Mutations in a minibinder against a Micromonospora DUF2188 domain-containing protein

The target is a DUF2188 domain-containing protein from Micromonospora.

Target sequence: MAGKAKPVHVVPRDGEWAVVREGNQRASSLHPTQAEAERVGRPAARADQAEFYLHGTDGRIRKRDSYGNDPNPPRDKR

Starting binder sequence: SSPYEIDIRNYNRLFRRALKKAKEEGLTDKMKETIKELAKEAGIPEEKVETTANIIAAQLPTLLAKGIDPEDFPDDEQ

Modelled complex:
Amino acid sequence: MAGKAKPVHVVPRDGEWAVVREGNQRASSLHPTQAEAERVGRPAARADQAEFYLHGTDGRIRKRDSYGNDPNPPRDKR
Amino acid sequence: SSPYEIDIRNYNRLFRRALKKAKEEGLTDKMKETIKELAKEAGIPEEKVETTANIIAAQLPTLLAKGIDPEDFPDDEQ
């Protein structure tokens, strides 16, 4: 795999929700809702086989999904 | 330590500390450097320190404006 893709975050920003790629200074996009930002950010992370982090309204990470060569598959917690 | 993995508990604790600092001191020119130092103390992997600080710093103006209280974050370790 030629280089690892940077994780994608969905974070609250300026009353909106930003899709941010780790290592980038600017948001990739801004969206009016968390759900809309997730609809953009999650497929981008999946396509690049990168980690995806969904943050809550308080800025904390609420959900993490791995789409790459991760030895721990996503979502086996009950 | 894995450069693609973030321990969510460590991240959320770091985020709480960063928000508290921002409330106490305001958003100074050195806030990102402060967050990087806090990240190292919190056990964030070295490769993740800068990008984690960038992600947190980008959120702080929004969270301060929304009145997010760092005391509402879990303080589950003494």

All structures and effects on binding described here are computed, and none has been tested by experiment.

Step 1 puts glutamate in place of Lys66, in helix 3 of the binder. The variant's predicted grip on the target is about as tight as before. The lysine donates a hydrogen bond to the backbone of target Thr57, whereas the glutamate only grazes target Gly15. That bond apparently contributes little, as is common for a flexible lysine. The starting design is retained.

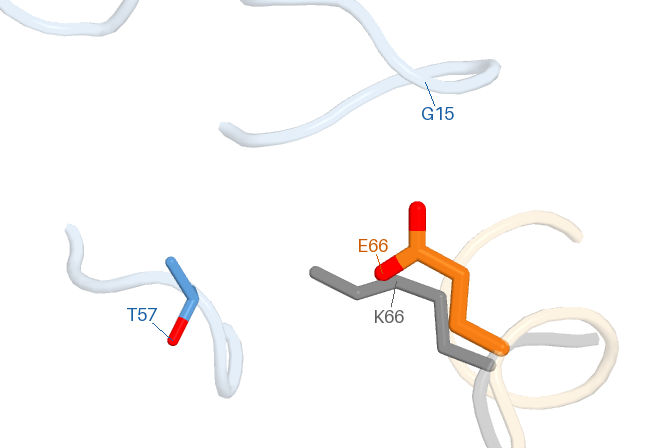
Glutamate in place of binder Lys66, with the old side chain in gray, the new one in orange, and target Gly15 and Thr57 in blue. Here and below, any dashes link polar atoms that lie close in one sampled model; the text goes by what most predictions agree on, which may be fewer bonds.

Step 2 puts asparagine in place of Phe15, in helix 1 of the binder. The change seems to help predicted binding greatly. Both side chains rest against target Gly59, but the asparagine also forms a hydrogen bond to the backbone of target Asp58. A small amide probably suits this loop because it can pair with backbone groups that a phenyl ring can only cover. Elsewhere, binder Gln59 gains contact with target Pro12, and binder Glu5 comes near the like-charged target Glu51. The variant becomes the best design so far.

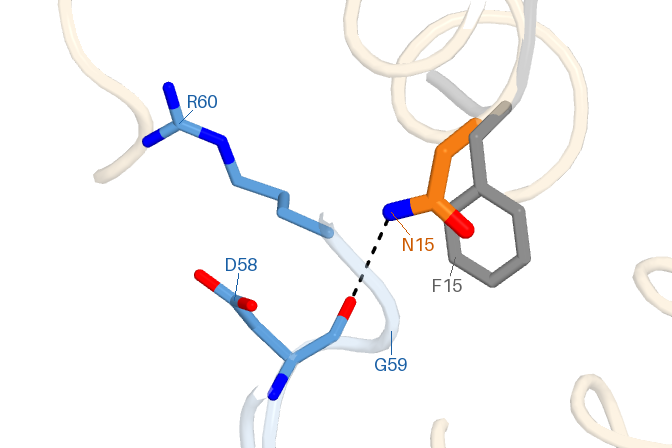
Asparagine in place of binder Phe15, with target Asp58, Gly59 and Arg60.

Step 3 puts tryptophan in place of Ile8 and asparagine in place of Lys48. In terms of predicted binding, the pair makes the binder far inferior to the best design so far. Beforehand, binder Ile8 lies against target Ile61 and Arg64, and binder Lys48 forms a salt bridge with target Glu22. The variant cannot be placed reliably on the target, so its contacts are unknown. Crowding by the large indole and loss of the charge pair are both plausible causes. Neither mutation is kept.

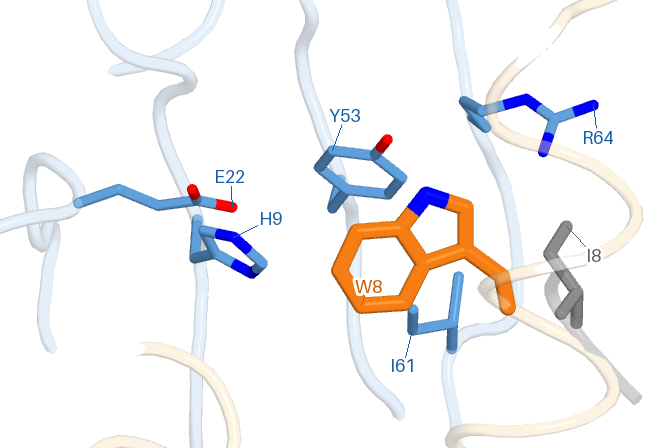
Tryptophan in place of binder Ile8, overlaid on the earlier design's pose, with target residues including Tyr53, Ile61 and Arg64.

Step 4 puts leucine in place of Phe73, in the binder's C-terminal loop. The modeled hold on the target is essentially unchanged. Leucine touches target Asp58 just as phenylalanine does, and binder Ile55 picks up a contact with target Glu22. The contact with the aspartate does not appear to need an aromatic ring. The mutation is not carried into the next step.

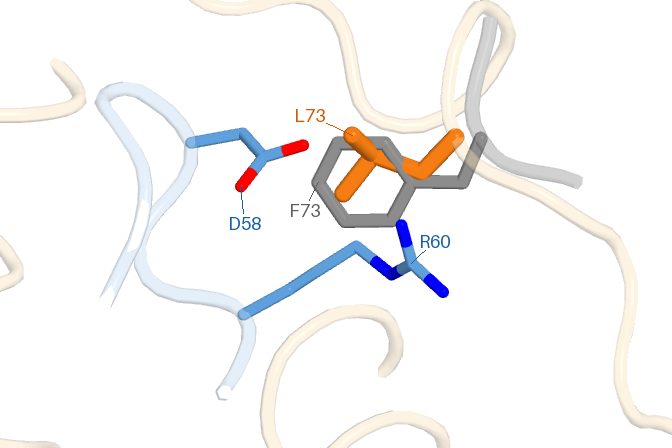
Leucine in place of binder Phe73, with target Asp58 and Arg60.

Step 5 puts arginine in place of Asn12, in helix 1 of the binder. The change is predicted to hurt binding severely. The asparagine lies along target Arg60 and hydrogen-bonds to the backbone of target Ile61, while the arginine variant yields no trustworthy arrangement of the complex. A long, positive side chain may fit poorly where a short amide reaches the backbone, particularly beside an arginine of the target. Asn12 stays.

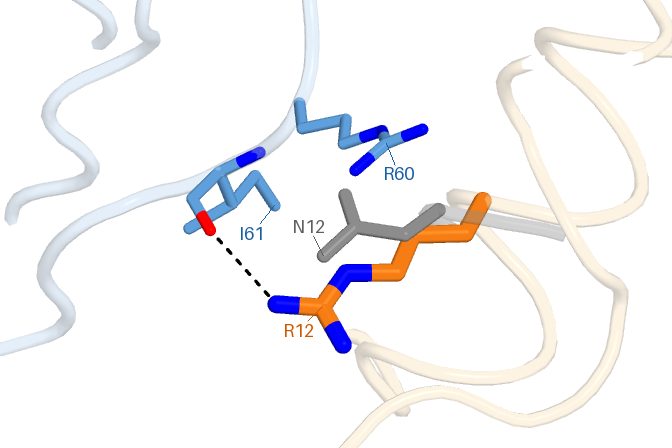
Arginine in place of binder Asn12, with target Arg60 and Ile61.

Step 6 puts methionine in place of Tyr11 and isoleucine in place of Ala58. For binding the target, the pair is expected to make the binder superior to the best design so far. The methionine keeps the tyrosine's contact with target Ile61 but loses that with target His55. The alanine only brushes target Arg13, whereas the isoleucine reaches target Val20.

Binder Ile55 also meets target Val20, binder Asn54 hydrogen-bonds to the backbone of target Asn24, and binder Glu5 leaves target Glu51 and settles against target Arg64. Better hydrophobic coverage of the valine could explain the gain, although the two mutations are not tested separately. Both are carried forward.

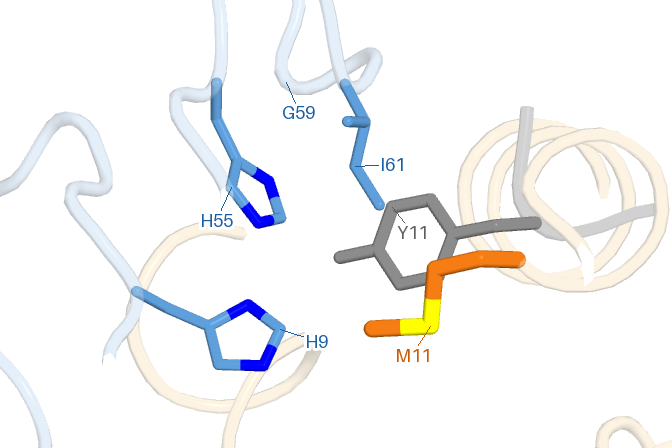
Methionine in place of binder Tyr11, with target His9, His55, Gly59 and Ile61.

Step 7 puts tryptophan in place of Asn12 and valine in place of Gln59. The variant's computed grip is much looser than before. The tryptophan preserves the contact with target Arg60 and the hydrogen bond to the backbone of target Ile61. Binder Gln59 touches target Pro12 and Gly59 and hydrogen-bonds to target His55 and the Gly59 backbone, but the valine touches only target Val11.

In addition, binder Asn15 switches its backbone hydrogen bond from target Asp58 to Gly59, and binder Asn54 loses its bond to target Asn24. Disruption of this polar network is a likely cause, though the bulk of the tryptophan may contribute. Both mutations are dropped.

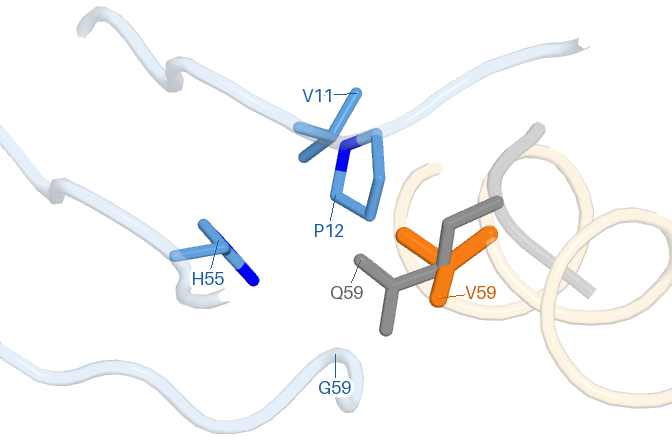
Valine in place of binder Gln59, with target Val11, Pro12, His55 and Gly59.

Step 8 again puts leucine in place of Phe73, now in a binder carrying Met11 and Ile58. Here the change seems to help modeled binding. In this background the phenylalanine leans on target Arg60, and the leucine lies against target Asp58 instead. The leucine may thus restore a contact that both residues make in step 4, though so small a difference is an uncertain explanation. The variant becomes the best design so far.

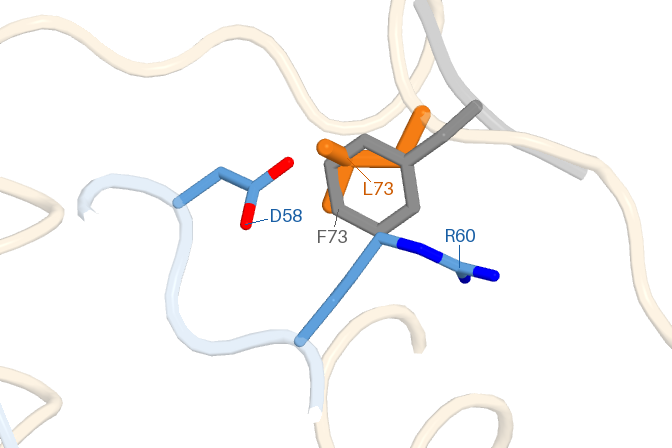
Leucine in place of binder Phe73, shown beside target Asp58 and Arg60.

Step 9 puts proline in place of Glu5 and tyrosine in place of Lys48. In predicted binding, the pair leaves the binder inferior to the best design so far. In that design, binder Glu5 forms a salt bridge with target Arg64 while again lying near target Glu51, and binder Lys48 pairs with target Glu22. Neither replacement makes a stable contact with the target. The cost could come from the lost charge pairing or from proline disturbing helix 1. Neither mutation is kept.

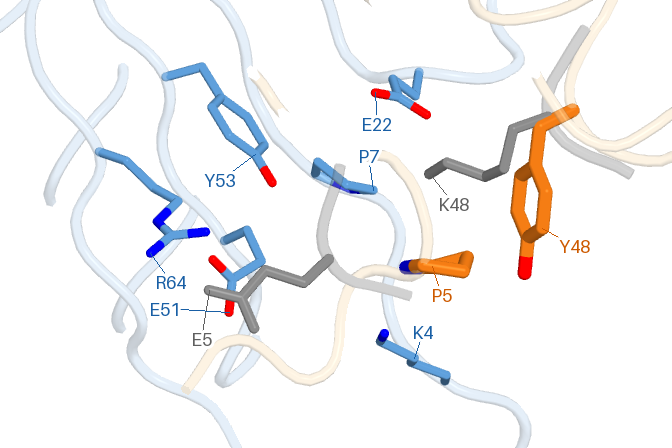
Proline in place of binder Glu5 and tyrosine in place of binder Lys48, with target residues including Glu22, Glu51 and Arg64.

Step 10 puts serine in place of Thr51 and glutamate in place of Pro74. The variant's expected grip is neither clearly tighter nor looser. The serine maintains the threonine's contact with target Glu22, while the glutamate gives up the proline's contact with target Arg60 and finds no lasting partner. Binder Leu73 now touches that arginine and binder Ile55 touches target Glu22, which may compensate. The best design so far is unchanged.

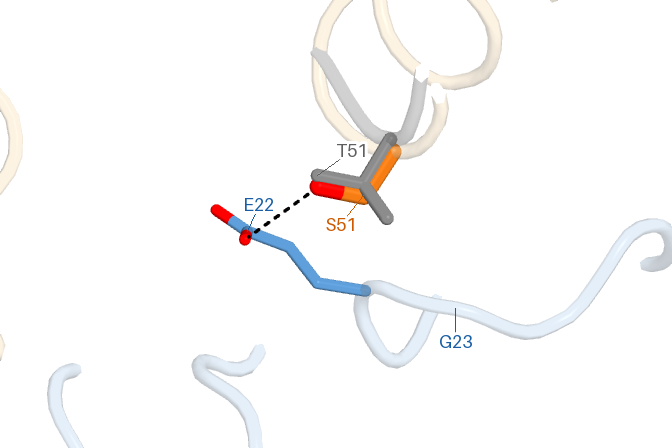
Serine in place of binder Thr51, with target Glu22 and Gly23.

Step 11 puts tyrosine in place of Ile55 and leucine in place of Pro74. The changes seem to hurt computed binding badly. The isoleucine sits against target His9 and Val20, whereas the tyrosine meets target His9, His55 and Ile61. The leucine replaces the proline's packing against target Arg60 with a hydrogen bond from its own backbone.

The whole binder shifts. Its Thr51 and Leu73 gain contacts with target Pro7 and Arg60, respectively, but its Glu5 loses the salt bridge to target Arg64, its Ile8 leaves the same arginine, and its Asn15 loses the bond to target Asp58. The tyrosine may be too large for its site, although its effect is not isolated. Both mutations are discarded.

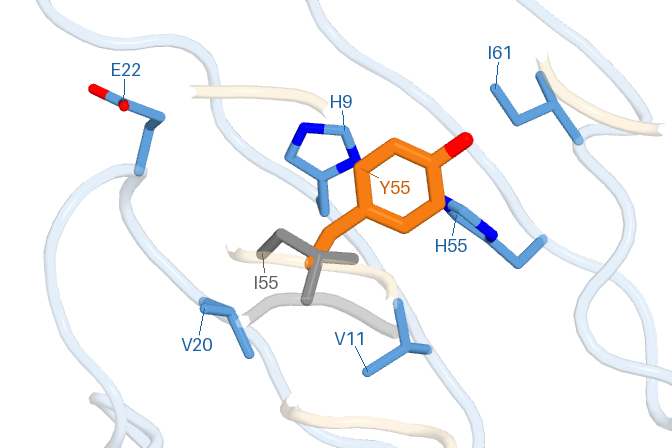
Tyrosine in place of binder Ile55, with target residues including His9, Val20, His55 and Ile61.

Step 12 puts methionine in place of Ile58. In terms of modeled binding, this leaves the binder on par with the best design so far. Both side chains contact target Arg13 and Val20, and the methionine extends to target Val11 and Arg26 as well. The cost of ordering a more flexible side chain may cancel the benefit of its wider reach. Ile58 stays.

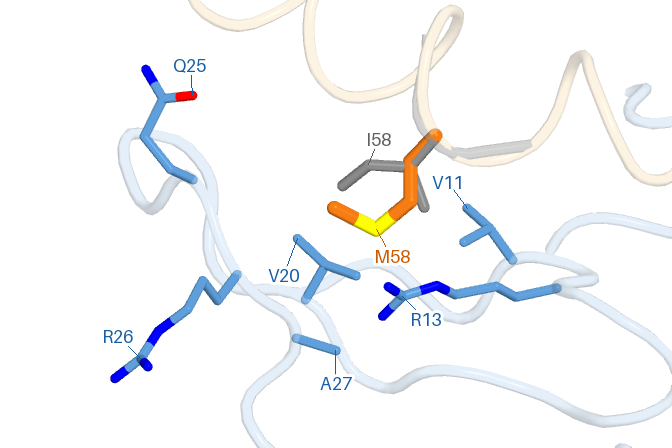
Methionine in place of binder Ile58, with target residues including Val11, Arg13, Val20 and Arg26.

Step 13 puts leucine in place of Ser2 and valine in place of Leu63. The predicted hold on the target is much the same as before. Binder Ser2 only skims target Glu51, and its replacement has no consistent contact. The valine keeps the contact of binder Leu63 with target Asp58 but no longer reaches target Gly59, a loss that appears tolerable. Neither mutation is adopted.

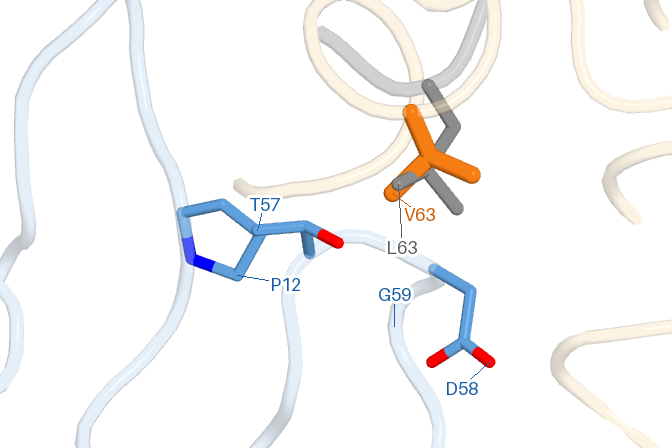
Valine in place of binder Leu63, with target Pro12, Thr57, Asp58 and Gly59.

Step 14 puts valine in place of Asn15 and methionine in place of Gln59. The changes are expected to hurt binding. The valine still touches target Gly59, and the methionine lies against target Val11, Pro12 and Gly59. However, the hydrogen bonds to target His55 and to the backbone of target Asp58 and Gly59 are gone, and binder Ile68 loses contact with target Asp58. As in step 7, nonpolar contact seems a poor substitute for hydrogen bonding here, though each mutation's share is unknown. Both amides are retained.

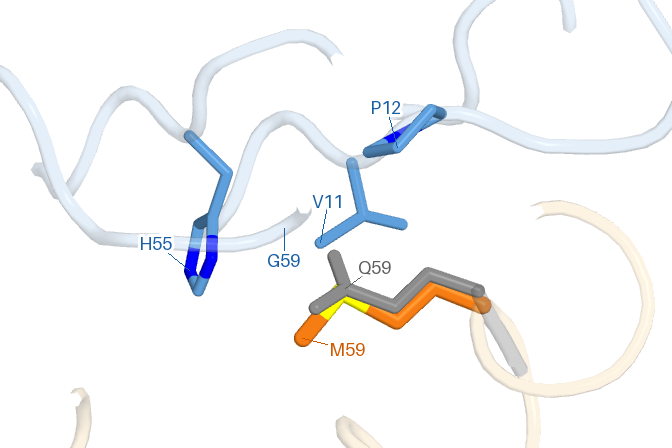
Methionine in place of binder Gln59, with target Val11, Pro12, His55 and Gly59.

Step 15 puts glutamine in place of Glu5. For binding the target, the variant is predicted to be level with the best design so far. The glutamine gives up the salt bridge with target Arg64, but it rests against target Glu51 without charge repulsion and hydrogen-bonds to target Ser66. These effects plausibly balance. Glu5 stays.

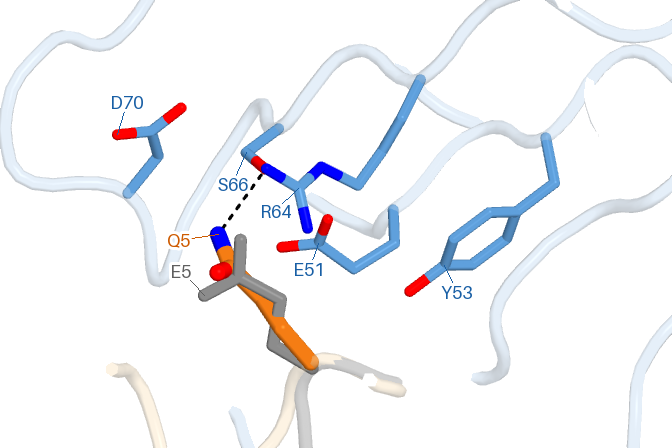
Glutamine in place of binder Glu5, with target residues including Glu51, Arg64 and Ser66.

Step 16 puts phenylalanine in place of Asp7 and tyrosine in place of Met11. The variant's modeled grip is tighter than before. The aspartate has no persistent partner, whereas the phenylalanine lies against target Tyr53. The tyrosine keeps the contact with target Ile61 and recovers that with target His55. Binder Tyr4 now meets target Arg64, which loses its salt bridge to binder Glu5, and binder Ile55 trades target Val20 for Glu22. Broader aromatic coverage of the target's strands may explain the gain, but neither ring can be credited alone. Both mutations are kept.

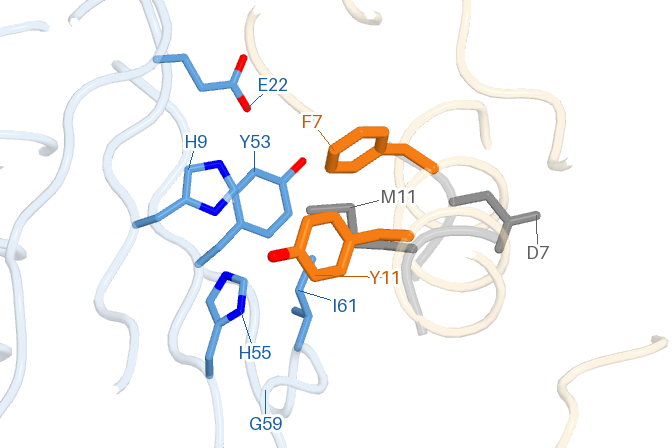
Tyrosine in place of binder Met11 and phenylalanine in place of binder Asp7, with target residues including Tyr53, His55 and Ile61.

The design from step 16 is the best overall and is predicted to bind far better than the start, with a confidently modeled interface. It has phenylalanine in place of Asp7, asparagine in place of Phe15, isoleucine in place of Ala58 and leucine in place of Phe73.

Final binder sequence: SSPYEIFIRNYNRLNRRALKKAKEEGLTDKMKETIKELAKEAGIPEEKVETTANIIAIQLPTLLAKGIDPEDLPDDEQ

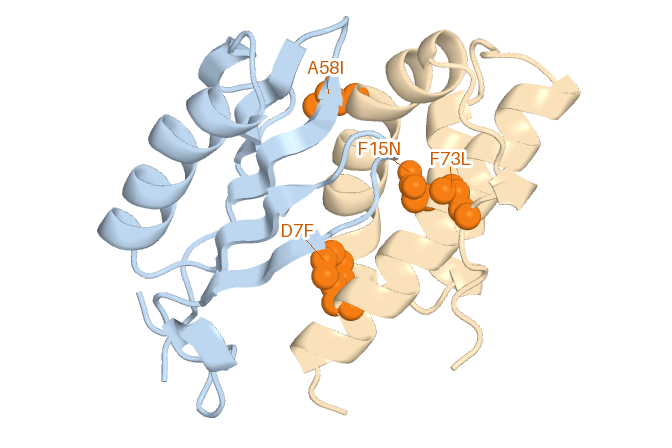
The whole final complex, with the target in pale blue, the binder in pale orange and the side chains that differ from the start as orange spheres.

The predictions favor a binder that offers amide side chains to the target segment from His55 to Ile61. Binder Asn12, Asn15 and Gln59 hydrogen-bond to the backbone of target Ile61, Asp58 and Gly59, respectively, and the glutamine also bonds to target His55. Around these, the models favor aromatic residues at binder positions 7 and 11, facing target Tyr53 and His55, and medium-sized hydrophobic residues at positions 8, 55 and 58, facing target Ile61, His9 and Val20. The favored binder also keeps Lys48 opposite target Glu22 and has Leu73 against target Asp58, although the leucine's benefit depends on the background. Binder positions 2, 5, 51, 63, 66 and 74 each tolerate at least one substitution.

The predictions argue against arginine at binder position 12 and phenylalanine at position 15. With less certainty, because the evidence comes from paired mutations, they also disfavor large aromatic residues at positions 8, 12 and 55, nonpolar replacements for Gln59, and removal of the positive charge at position 48.